# Side-chain substitutions in a nanobody directed at a BrnT family toxin

The surface that this nanobody covers lies on a BrnT family toxin from Dyadobacter. It brings together a helical stretch bearing aromatic side chains, the start of the chain and neighbouring loops, with acidic groups scattered among the nonpolar ones. All structures and changes in binding described here are computed predictions, not measurements.

Target sequence: MIEFEWDQNNIKHVCDDYPERGNTVFGVESVFYDPDFLVTSKRLIRGELRYYAVGVNSLEMVKAVVYTISGTKVRPISCWPANKQTKRYYYENRKN

Starting nanobody: QVQLVESGGGLVQAGGSLRLSCAASGSTFNTIKMGWYRQAPGKQRELVATIYSRGQINYADSVKGRFTISRDNAKNTVYLQMNSLKPEDTAVYYCRHIRLEGLRASAYWGQGTQVTVSS

In silico complex, binder last:
């Protein structure tokens, strides 16, 4: 089981601040359960390693996510609809 | 290793009903998502319905209101009740499980069961 870290700060940023994105906690977590989940880059931001990735959510929508690893837990930072280039990259690398 | 076995397919007249079953054998406790996909000759495999272990359900628009996905956790079995069948529903129907092994999700597919809807 993937363990996720959620607190008031990242729930607010990921889900509440962008209501047009329609993110829910479950919907964001579901992206990480995609067998074709694909890390696209890593960036060091203020001493914290952030991962950029793409996958499909529970509604089969292609999403871009940013997250960090906090101990053994995944901490989501952002989630948004993938653009056309990112969708193409995802489908070109899909194996499952 | 998990094996998935579909059953319940066959020939049925338009307007009829079928119930598909997908039984999982072997160790199954890490399954997080189960679903049905279908593939007609010359077409790409497409989503029909999915259900997460946490209970969330999703349907393709083409089957909403006609098909119902459900599960029996005691039997490790997922079902697809297909009502008001149309010739367009003719396809091989595949069961799929997504299992979480550590931090990695893996897909497991059944071999498929043929559904043929005649007019």
């Amino acid at each position: 089981m993937i363990e996720f870290e959620w607190d008031q700060n990242n729930i607010k940023h990921v889900c509440d601040d962008y209501p047009e994105r329609g993110n829910t906690v479950f919907g964001v977590e579901s992206v990480f359960y995609d067998p074709d989940f694909l890390v696209t880059s890593k960036r060091l931001i203020r001493g914290e390693l952030r991962y950029y990735a793409v996958g499909v959510n529970s509604l089969e929508m292609v999403k871009a996510v940013v997250y960090t690893i906090s101990g053994t837990k995944v901490r989501p930072i952002s989630c948004w609809p993938a653009n056309k280039q990112t969708k193409r990259y995802y489908y070109e690398n899909r194996k499952n | 290793q998990v094996q998935l076995v579909e059953s319940g397919g066959g020939l049925v007249q338009a307007g009829g009903s079928l119930r598909l079953s997908c039984a999982a054998s072997g160790s199954t406790f890490n399954t997080i998502k189960m679903g049905w996909y279908r593939q007609a000759p010359g077409k790409q495999r497409e989503l029909v319905a999915t259900i997460y272990s946490r209970g969330q359900i999703n349907y393709a628009d083409s089957v909403k209101g006609r098909f119902t996905i459900s599960r029996d956790n005691a039997k490790n079995t997922v079902y697809l009740q297909m009502n008001s069948l149309k010739p367009e529903d003719t396809a091989v129907y595949y069961c799929r499980h997504i299992r979480l092994e550590g931090l990695r999700a893996s897909a497991y597919w059944g071999q498929g069961t043929q559904v043929t809807v005649s007019s």

Residues are numbered sequentially along each chain, without an antibody numbering scheme. Initially, the binder's CDR2 covers target Phe26, Glu29, Ser30, Ser58 and Leu59, while CDR3 lies across target Met1, Ile2, Tyr33 and Pro35. CDR1 reaches target Tyr33 and Glu60. Every substitution is made in the binder, on the best design so far.

## 1. Tyr52Met

All told, the Tyr52Met variant is predicted to bind the target far more weakly. In CDR2, Tyr52 rests against target Phe26, Ser30 and Ser58, but with methionine no reliable complex emerges. A flexible chain is probably a poor replacement for a broad, rigid ring here. The starting design is kept.

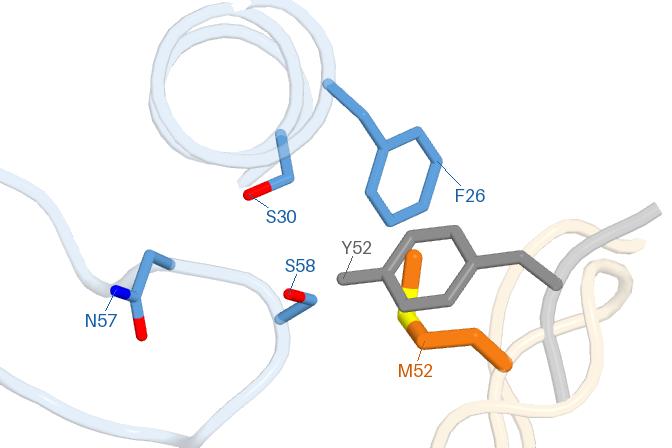
Tyr52Met beside target Phe26, Ser30 and Ser58, with the old side chain gray, the new one orange and target residues blue. Each close-up shows one of several predicted models, with close polar atoms joined by dashes; the description keeps to bonds found in a majority of the models.

## 2. Arg96Ile/Gly102Phe

Arg96Ile/Gly102Phe is a large predicted loss for binding and is set aside. Both CDR3 residues begin with marginal contacts, Arg96 to target Pro35 and Asn96, and Gly102 to target Met1 and Ile2. The variant cannot be placed confidently. Such light contacts do not explain the loss, and neither substitution can be singled out.

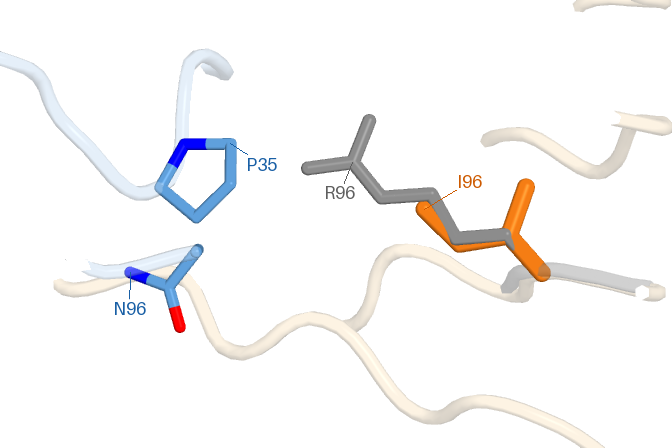
Arg96Ile near target Pro35 and Asn96, with the variant laid onto the earlier design's pose.

## 3. Arg54Ile

Once Arg54Ile is adopted, the modelled binder holds the target far more loosely. Arg54 in CDR2 lies against target Phe26 and forms a salt bridge with target Glu29. Isoleucine, which yields no dependable pose, has neither the reach nor the charge, so nonpolar character alone seems insufficient. Arginine stays.

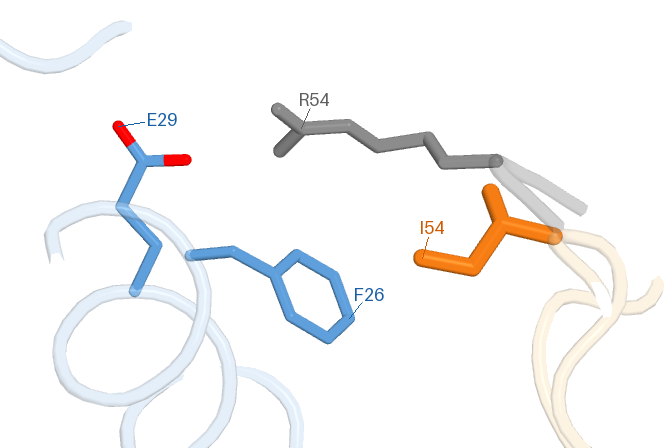
Arg54Ile with target Phe26 and Glu29.

## 4. Asn58Trp/Leu100Val/Ala105Ile

According to the prediction, Asn58Trp/Leu100Val/Ala105Ile makes the binder no better or worse at holding the target. Trp58 in CDR2 meets target Leu59, as asparagine does. In CDR3, Val100 keeps target Tyr33 but gives up Met1 and Ile2, while Ile105 retains alanine's partners, target Tyr33 and Pro35. The changes may be individually neutral or may offset one another. None is carried forward.

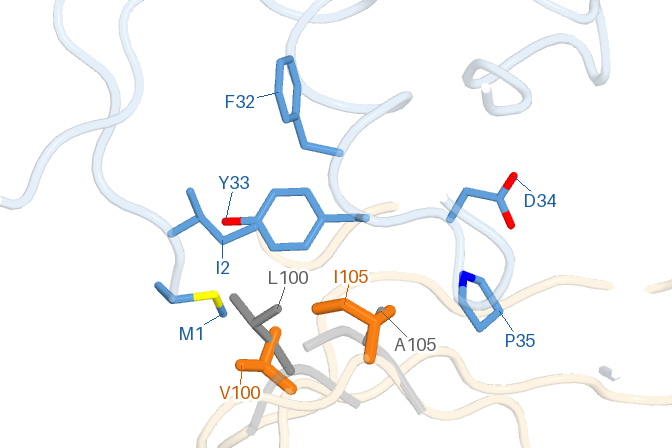
Ala105Ile and Leu100Val among target Met1, Ile2, Tyr33 and Pro35.

## 5. Tyr52Trp/Ile98Val/Ala105Val

The binder with Tyr52Trp/Ile98Val/Ala105Val should bind far more avidly than the best design so far, according to the model. Trp52 preserves the contacts with target Phe26, Ser30 and Ser58 and extends to Tyr33. In CDR3, Val98 still meets target Pro35, and Val105 still meets target Tyr33 and Pro35. Binder Tyr37 also gains a hydrogen bond to target Glu60. Fuller nonpolar coverage is a plausible cause, although the credit cannot be divided here. All three substitutions are carried forward.

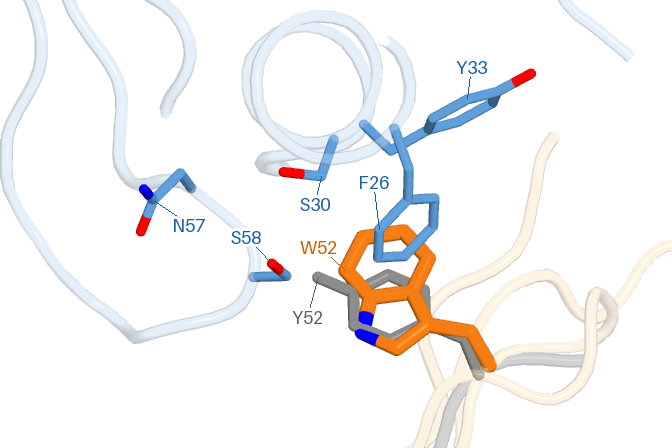
Tyr52Trp with target Phe26, Ser30, Tyr33 and Ser58.

## 6. Lys33Ile

As long as Lys33Ile is included, the binder is expected to underperform the best design so far. Lys33 in CDR1 forms a salt bridge with target Glu60, whereas isoleucine only grazes target Tyr33. Losing the charge pair probably accounts for the decline, and lysine is retained.

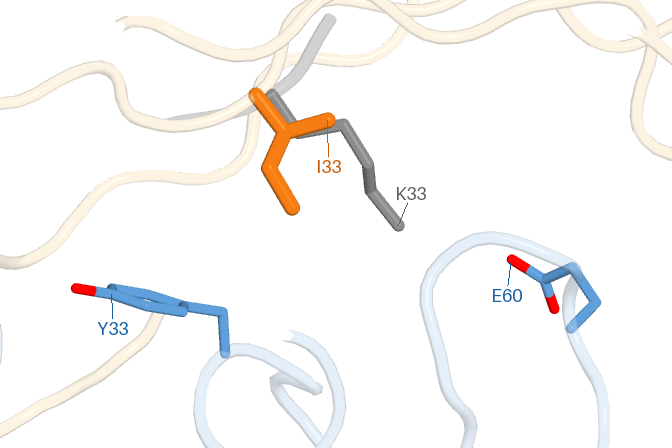
Lys33Ile with target Tyr33 and Glu60.

## 7. Arg96Lys/Val98Phe/Ala107Tyr

Overall, the Arg96Lys/Val98Phe/Ala107Tyr variant has much weaker predicted binding and is discarded. Before these CDR3 changes, binder Arg96 donates a hydrogen bond to the backbone of target Asn96, Val98 contacts target Pro35, and Ala107 contacts both. Afterwards, no trustworthy pose is found. The added rings may crowd Pro35, or lysine may fail to reproduce arginine's hydrogen bonding.

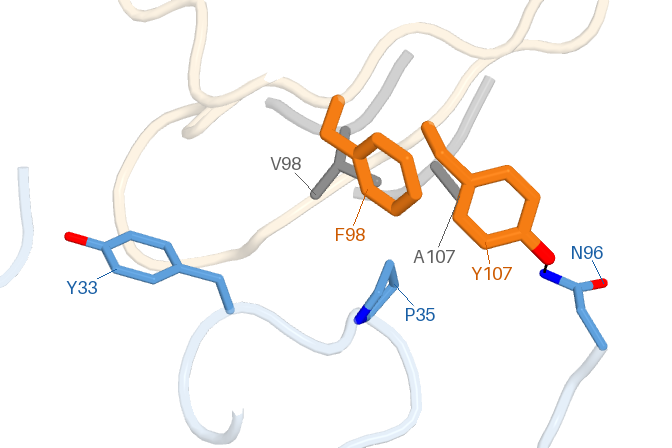
Ala107Tyr and Val98Phe near target Tyr33, Pro35 and Asn96.

## 8. Arg96Ala/Val98Ile/Leu100Asn

Arg96Ala/Val98Ile/Leu100Asn is computed to be a severe loss for binding and is not kept. Ala96 forfeits the hydrogen bond to target Asn96, Ile98 stays on target Pro35, and Asn100 keeps target Met1 but loses Ile2.

Elsewhere, binder Arg45, Thr50 and Trp52 gain hydrogen bonds to the target's Asn96 backbone, Glu60 and Ser58 backbone, respectively. Binder Tyr37, Arg54 and Gln56 lose their respective links to target Glu60, Glu29 and Phe26. This suggests a shifted interface for which the new bonds do not compensate.

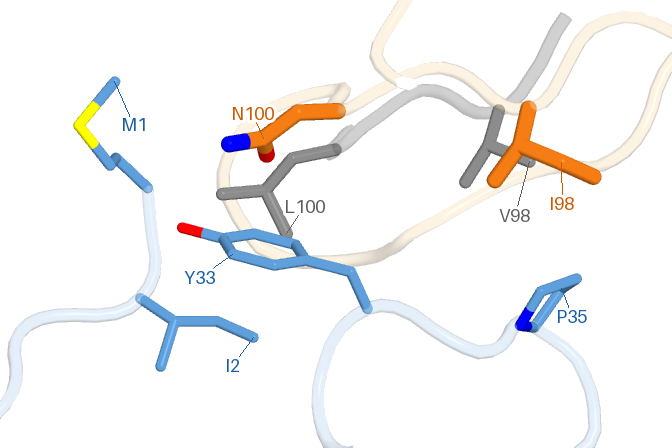
Leu100Asn and Val98Ile with target Met1, Ile2, Tyr33 and Pro35.

## 9. Ile32Pro

With Ile32Pro in place, the binder is predicted to grip the target more tightly. Ile32 in CDR1 touches target Met1 and Tyr33, while proline touches only Tyr33, and the hydrogen bond from binder Tyr37 to target Glu60 disappears. The contacts therefore do not explain the gain, though proline may steady the loop by restricting its backbone. This variant becomes the best design so far.

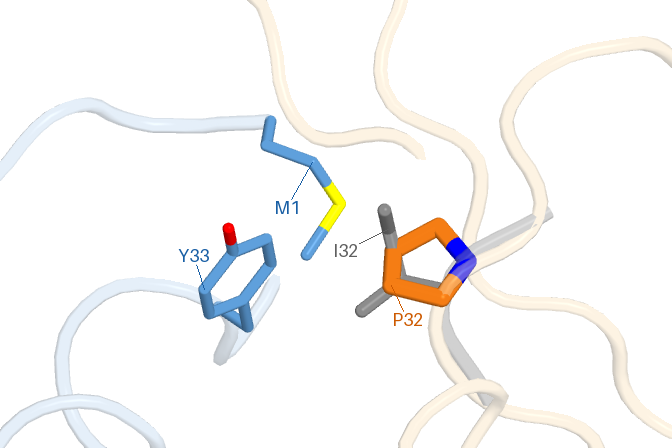
Ile32Pro beside target Met1 and Tyr33.

## 10. Asn30Gln/Lys33Arg

In the prediction, Asn30Gln/Lys33Arg makes the binder worse at holding the target. In CDR1, Asn30 only brushes target Met1, whereas the longer glutamine rests against it and hydrogen-bonds to its backbone. Arg33 maintains lysine's salt bridge with target Glu60. Nothing in these contacts accounts for the decline, and both substitutions are dropped.

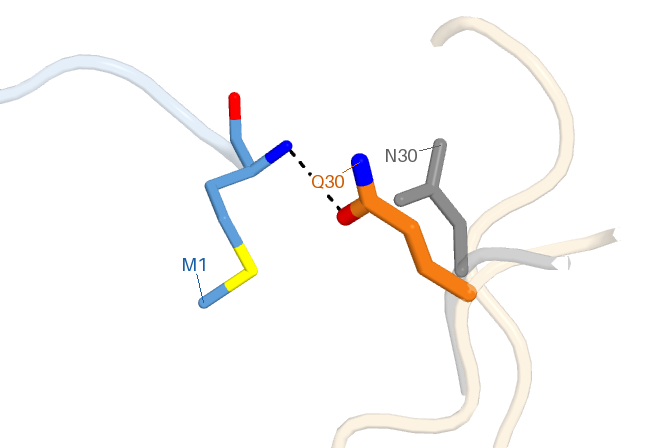
Asn30Gln next to target Met1.

## 11. Val105Lys

The binder with Val105Lys is expected to bind less avidly than the best design so far. Lysine keeps valine's contacts with target Tyr33 and Pro35 and adds a hydrogen bond to the backbone of target Phe32. Binder Tyr37 also regains its bond to target Glu60. The cost of partly burying a charge against nonpolar rings may outweigh these additions. Valine remains.

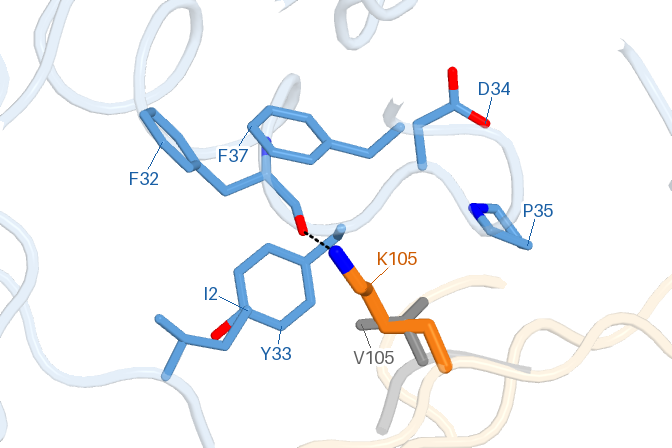
Val105Lys with target Phe32, Tyr33 and Pro35.

## 12. Arg96Ser

Carrying Arg96Ser, the binder is predicted to fall far behind the best design so far. Serine makes no persistent target contact, so the hydrogen bond to the backbone of target Asn96 is lost, and binder Ala107 parts from that residue too. This lone substitution suggests that arginine's long side chain secures this edge of the interface. Arginine is kept.

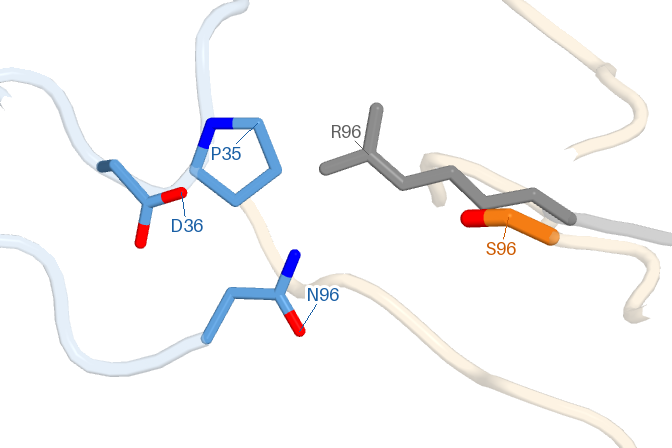
Arg96Ser near target Pro35, Asp36 and Asn96.

## 13. Lys33Tyr/Ala107Gly

Taken together, Lys33Tyr/Ala107Gly weakens predicted binding greatly and is rejected. Binder Tyr33 loses the salt bridge to target Glu60 and finds no stable partner. Gly107, lacking alanine's methyl group, only skims target Pro35 and Asn96. Binder Arg54 leaves target Phe26, and binder Arg96 loses its bond to target Asn96. New contacts from binder Tyr37 to target Glu60, and from binder Leu47 to target Leu59, appear unable to offset this widespread loosening.

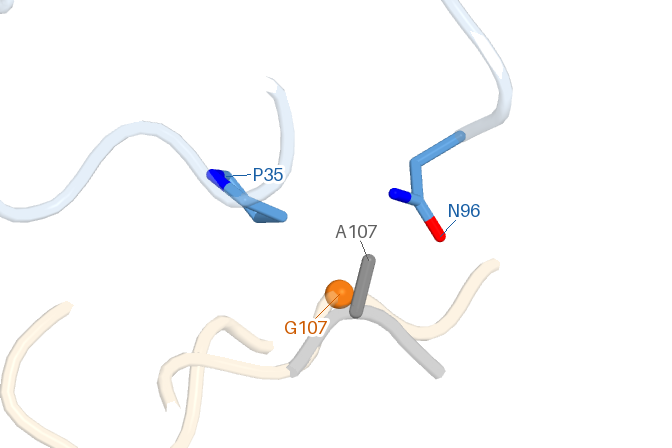
Ala107Gly with target Pro35 and Asn96.

## 14. Trp52Tyr

Trp52Tyr is a predicted loss for binding. Tyrosine still meets target Phe26, Ser30 and Ser58 but no longer reaches Tyr33. This reversal isolates one substitution from variant 5 and supports the inference that the larger indole ring helps by spanning both target aromatics. Tryptophan is retained.

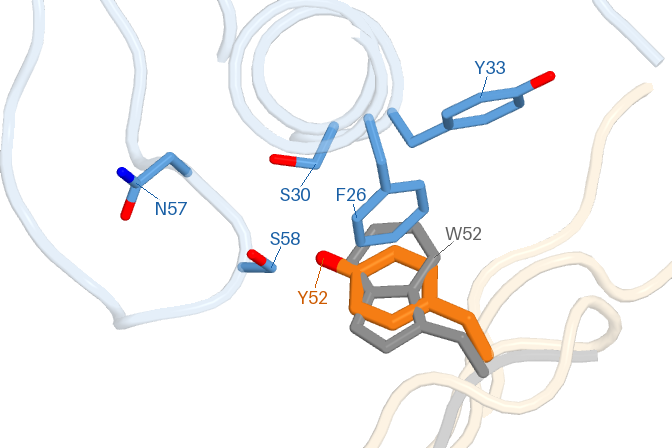
Trp52Tyr with target Phe26, Ser30, Tyr33 and Ser58.

## 15. Arg54Asp

Once Arg54Asp is introduced, the binder is modelled as binding much more loosely. Aspartate makes only glancing contact with target Phe26 and replaces the salt bridge to target Glu29 with a potentially repulsive charge. Together with Arg54Ile, this points to a preference for a long, positive side chain, and arginine stays.

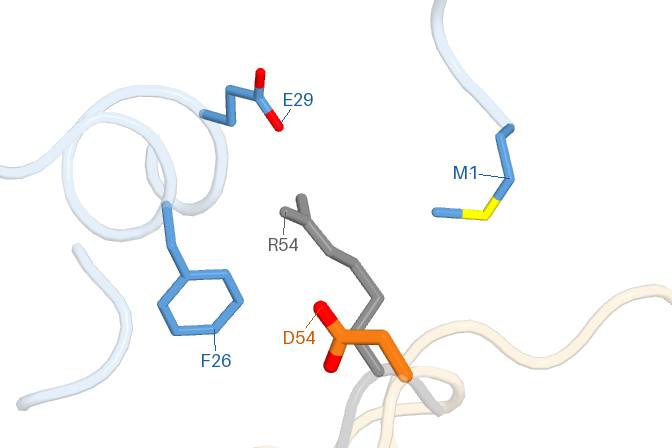
Arg54Asp near target Phe26 and Glu29.

## 16. Asn58Phe/Leu100Ala

By the model's account, Asn58Phe/Leu100Ala makes the binder better at holding the target. Phe58 extends asparagine's contact with target Leu59 to include Glu60. Ala100 trades leucine's packing against target Met1 and Ile2 for contact with target Tyr33 and a hydrogen bond between its own backbone and that of Met1.

Binder Arg96 gains contact with target Pro35 and a salt bridge to target Asp36, while binder Arg54 loses its bridge to target Glu29. The smaller alanine may let CDR3 settle closer, but its effect cannot be separated from phenylalanine's. Both are carried forward.

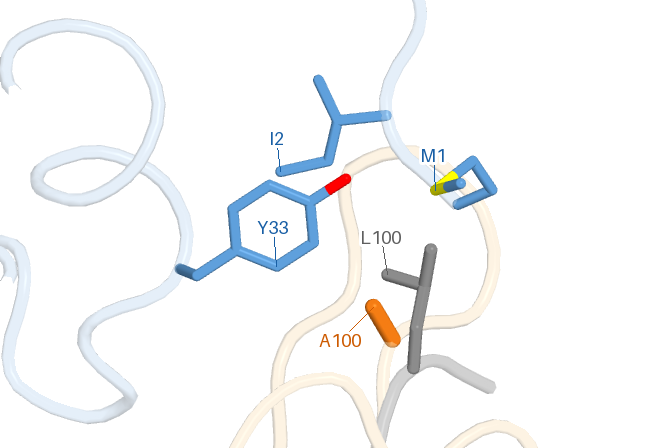
Leu100Ala with target Met1, Ile2 and Tyr33.

## 17. Gly102Arg

The binder with Gly102Arg is expected to bind about as avidly as the best design so far. Like glycine, arginine only skirts target Met1 and Ile2, adding a faint contact with target Thr72. This CDR3 side chain probably remains largely in solvent. Glycine is kept.

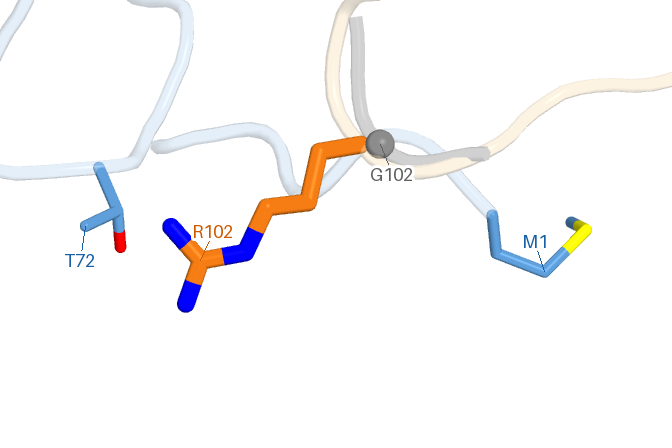
Gly102Arg near target Met1 and Thr72.

## 18. Pro32Asn/Thr50Met/Gly102Tyr

With Pro32Asn/Thr50Met/Gly102Tyr included, the binder is predicted to trail the best design so far by a wide margin. Beforehand, Pro32 rests on target Tyr33, Thr50 in CDR2 lightly touches target Glu60, and Gly102 grazes target Met1 and Ile2. The variant has no credible pose and is discarded. A more flexible CDR1 or crowding by the larger side chains could be responsible.

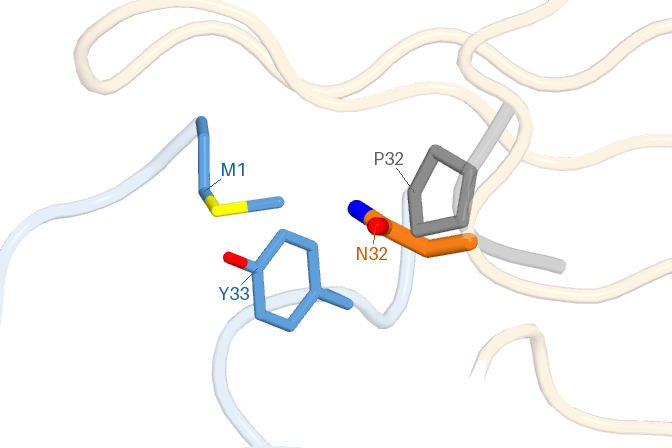
Pro32Asn beside target Met1 and Tyr33.

## What the target favors in a binder

The best design overall is variant 16, which differs from the start by Ile32Pro/Tyr52Trp/Asn58Phe/Ile98Val/Leu100Ala/Ala105Val. Its interface is modelled with confidence, and its predicted binding is far stronger than that of the starting nanobody.

Final sequence: QVQLVESGGGLVQAGGSLRLSCAASGSTFNTPKMGWYRQAPGKQRELVATIWSRGQIFYADSVKGRFTISRDNAKNTVYLQMNSLKPEDTAVYYCRHVRAEGLRVSAYWGQGTQVTVSS

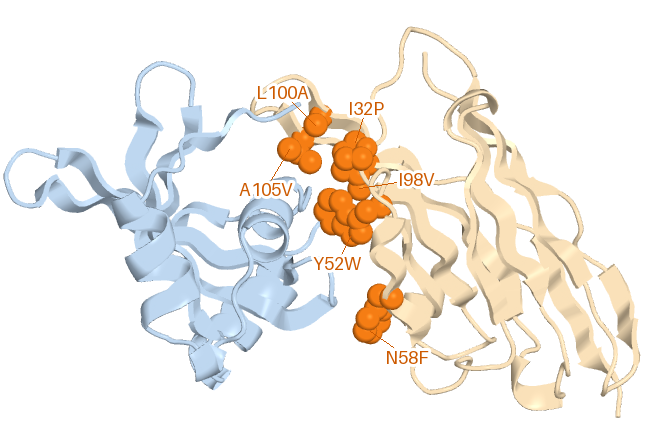
The final complex, with the target pale blue, the binder pale orange and side chains that differ from the start shown as orange spheres.

The predictions favor a large aromatic at binder position 52, with tryptophan spanning target Phe26 and Tyr33. Around target Tyr33 and Pro35, they favor compact nonpolar residues: proline at binder position 32, valine at 98 and 105, and alanine at 100 and 107. Binder Phe58 suits target Leu59 and Glu60. Of these choices, only Trp52, Pro32 and Val105 are supported by single substitutions.

The predictions also favor long, basic binder side chains around this nonpolar patch. Lys33 pairs with target Glu60, and Arg96 reaches target Asp36 and the Asn96 backbone. Arg54 lies against target Phe26 near Glu29, although the final design lacks that salt bridge.

The changes to avoid, on this computed evidence, are removing those basic residues, shrinking the ring at binder position 52 and placing lysine at 105. Added aromatic bulk near target Pro35 is also suspect, though tested only in combination. Extra hydrogen bonds alone are a poor guide, since several variants gain them while losing predicted affinity.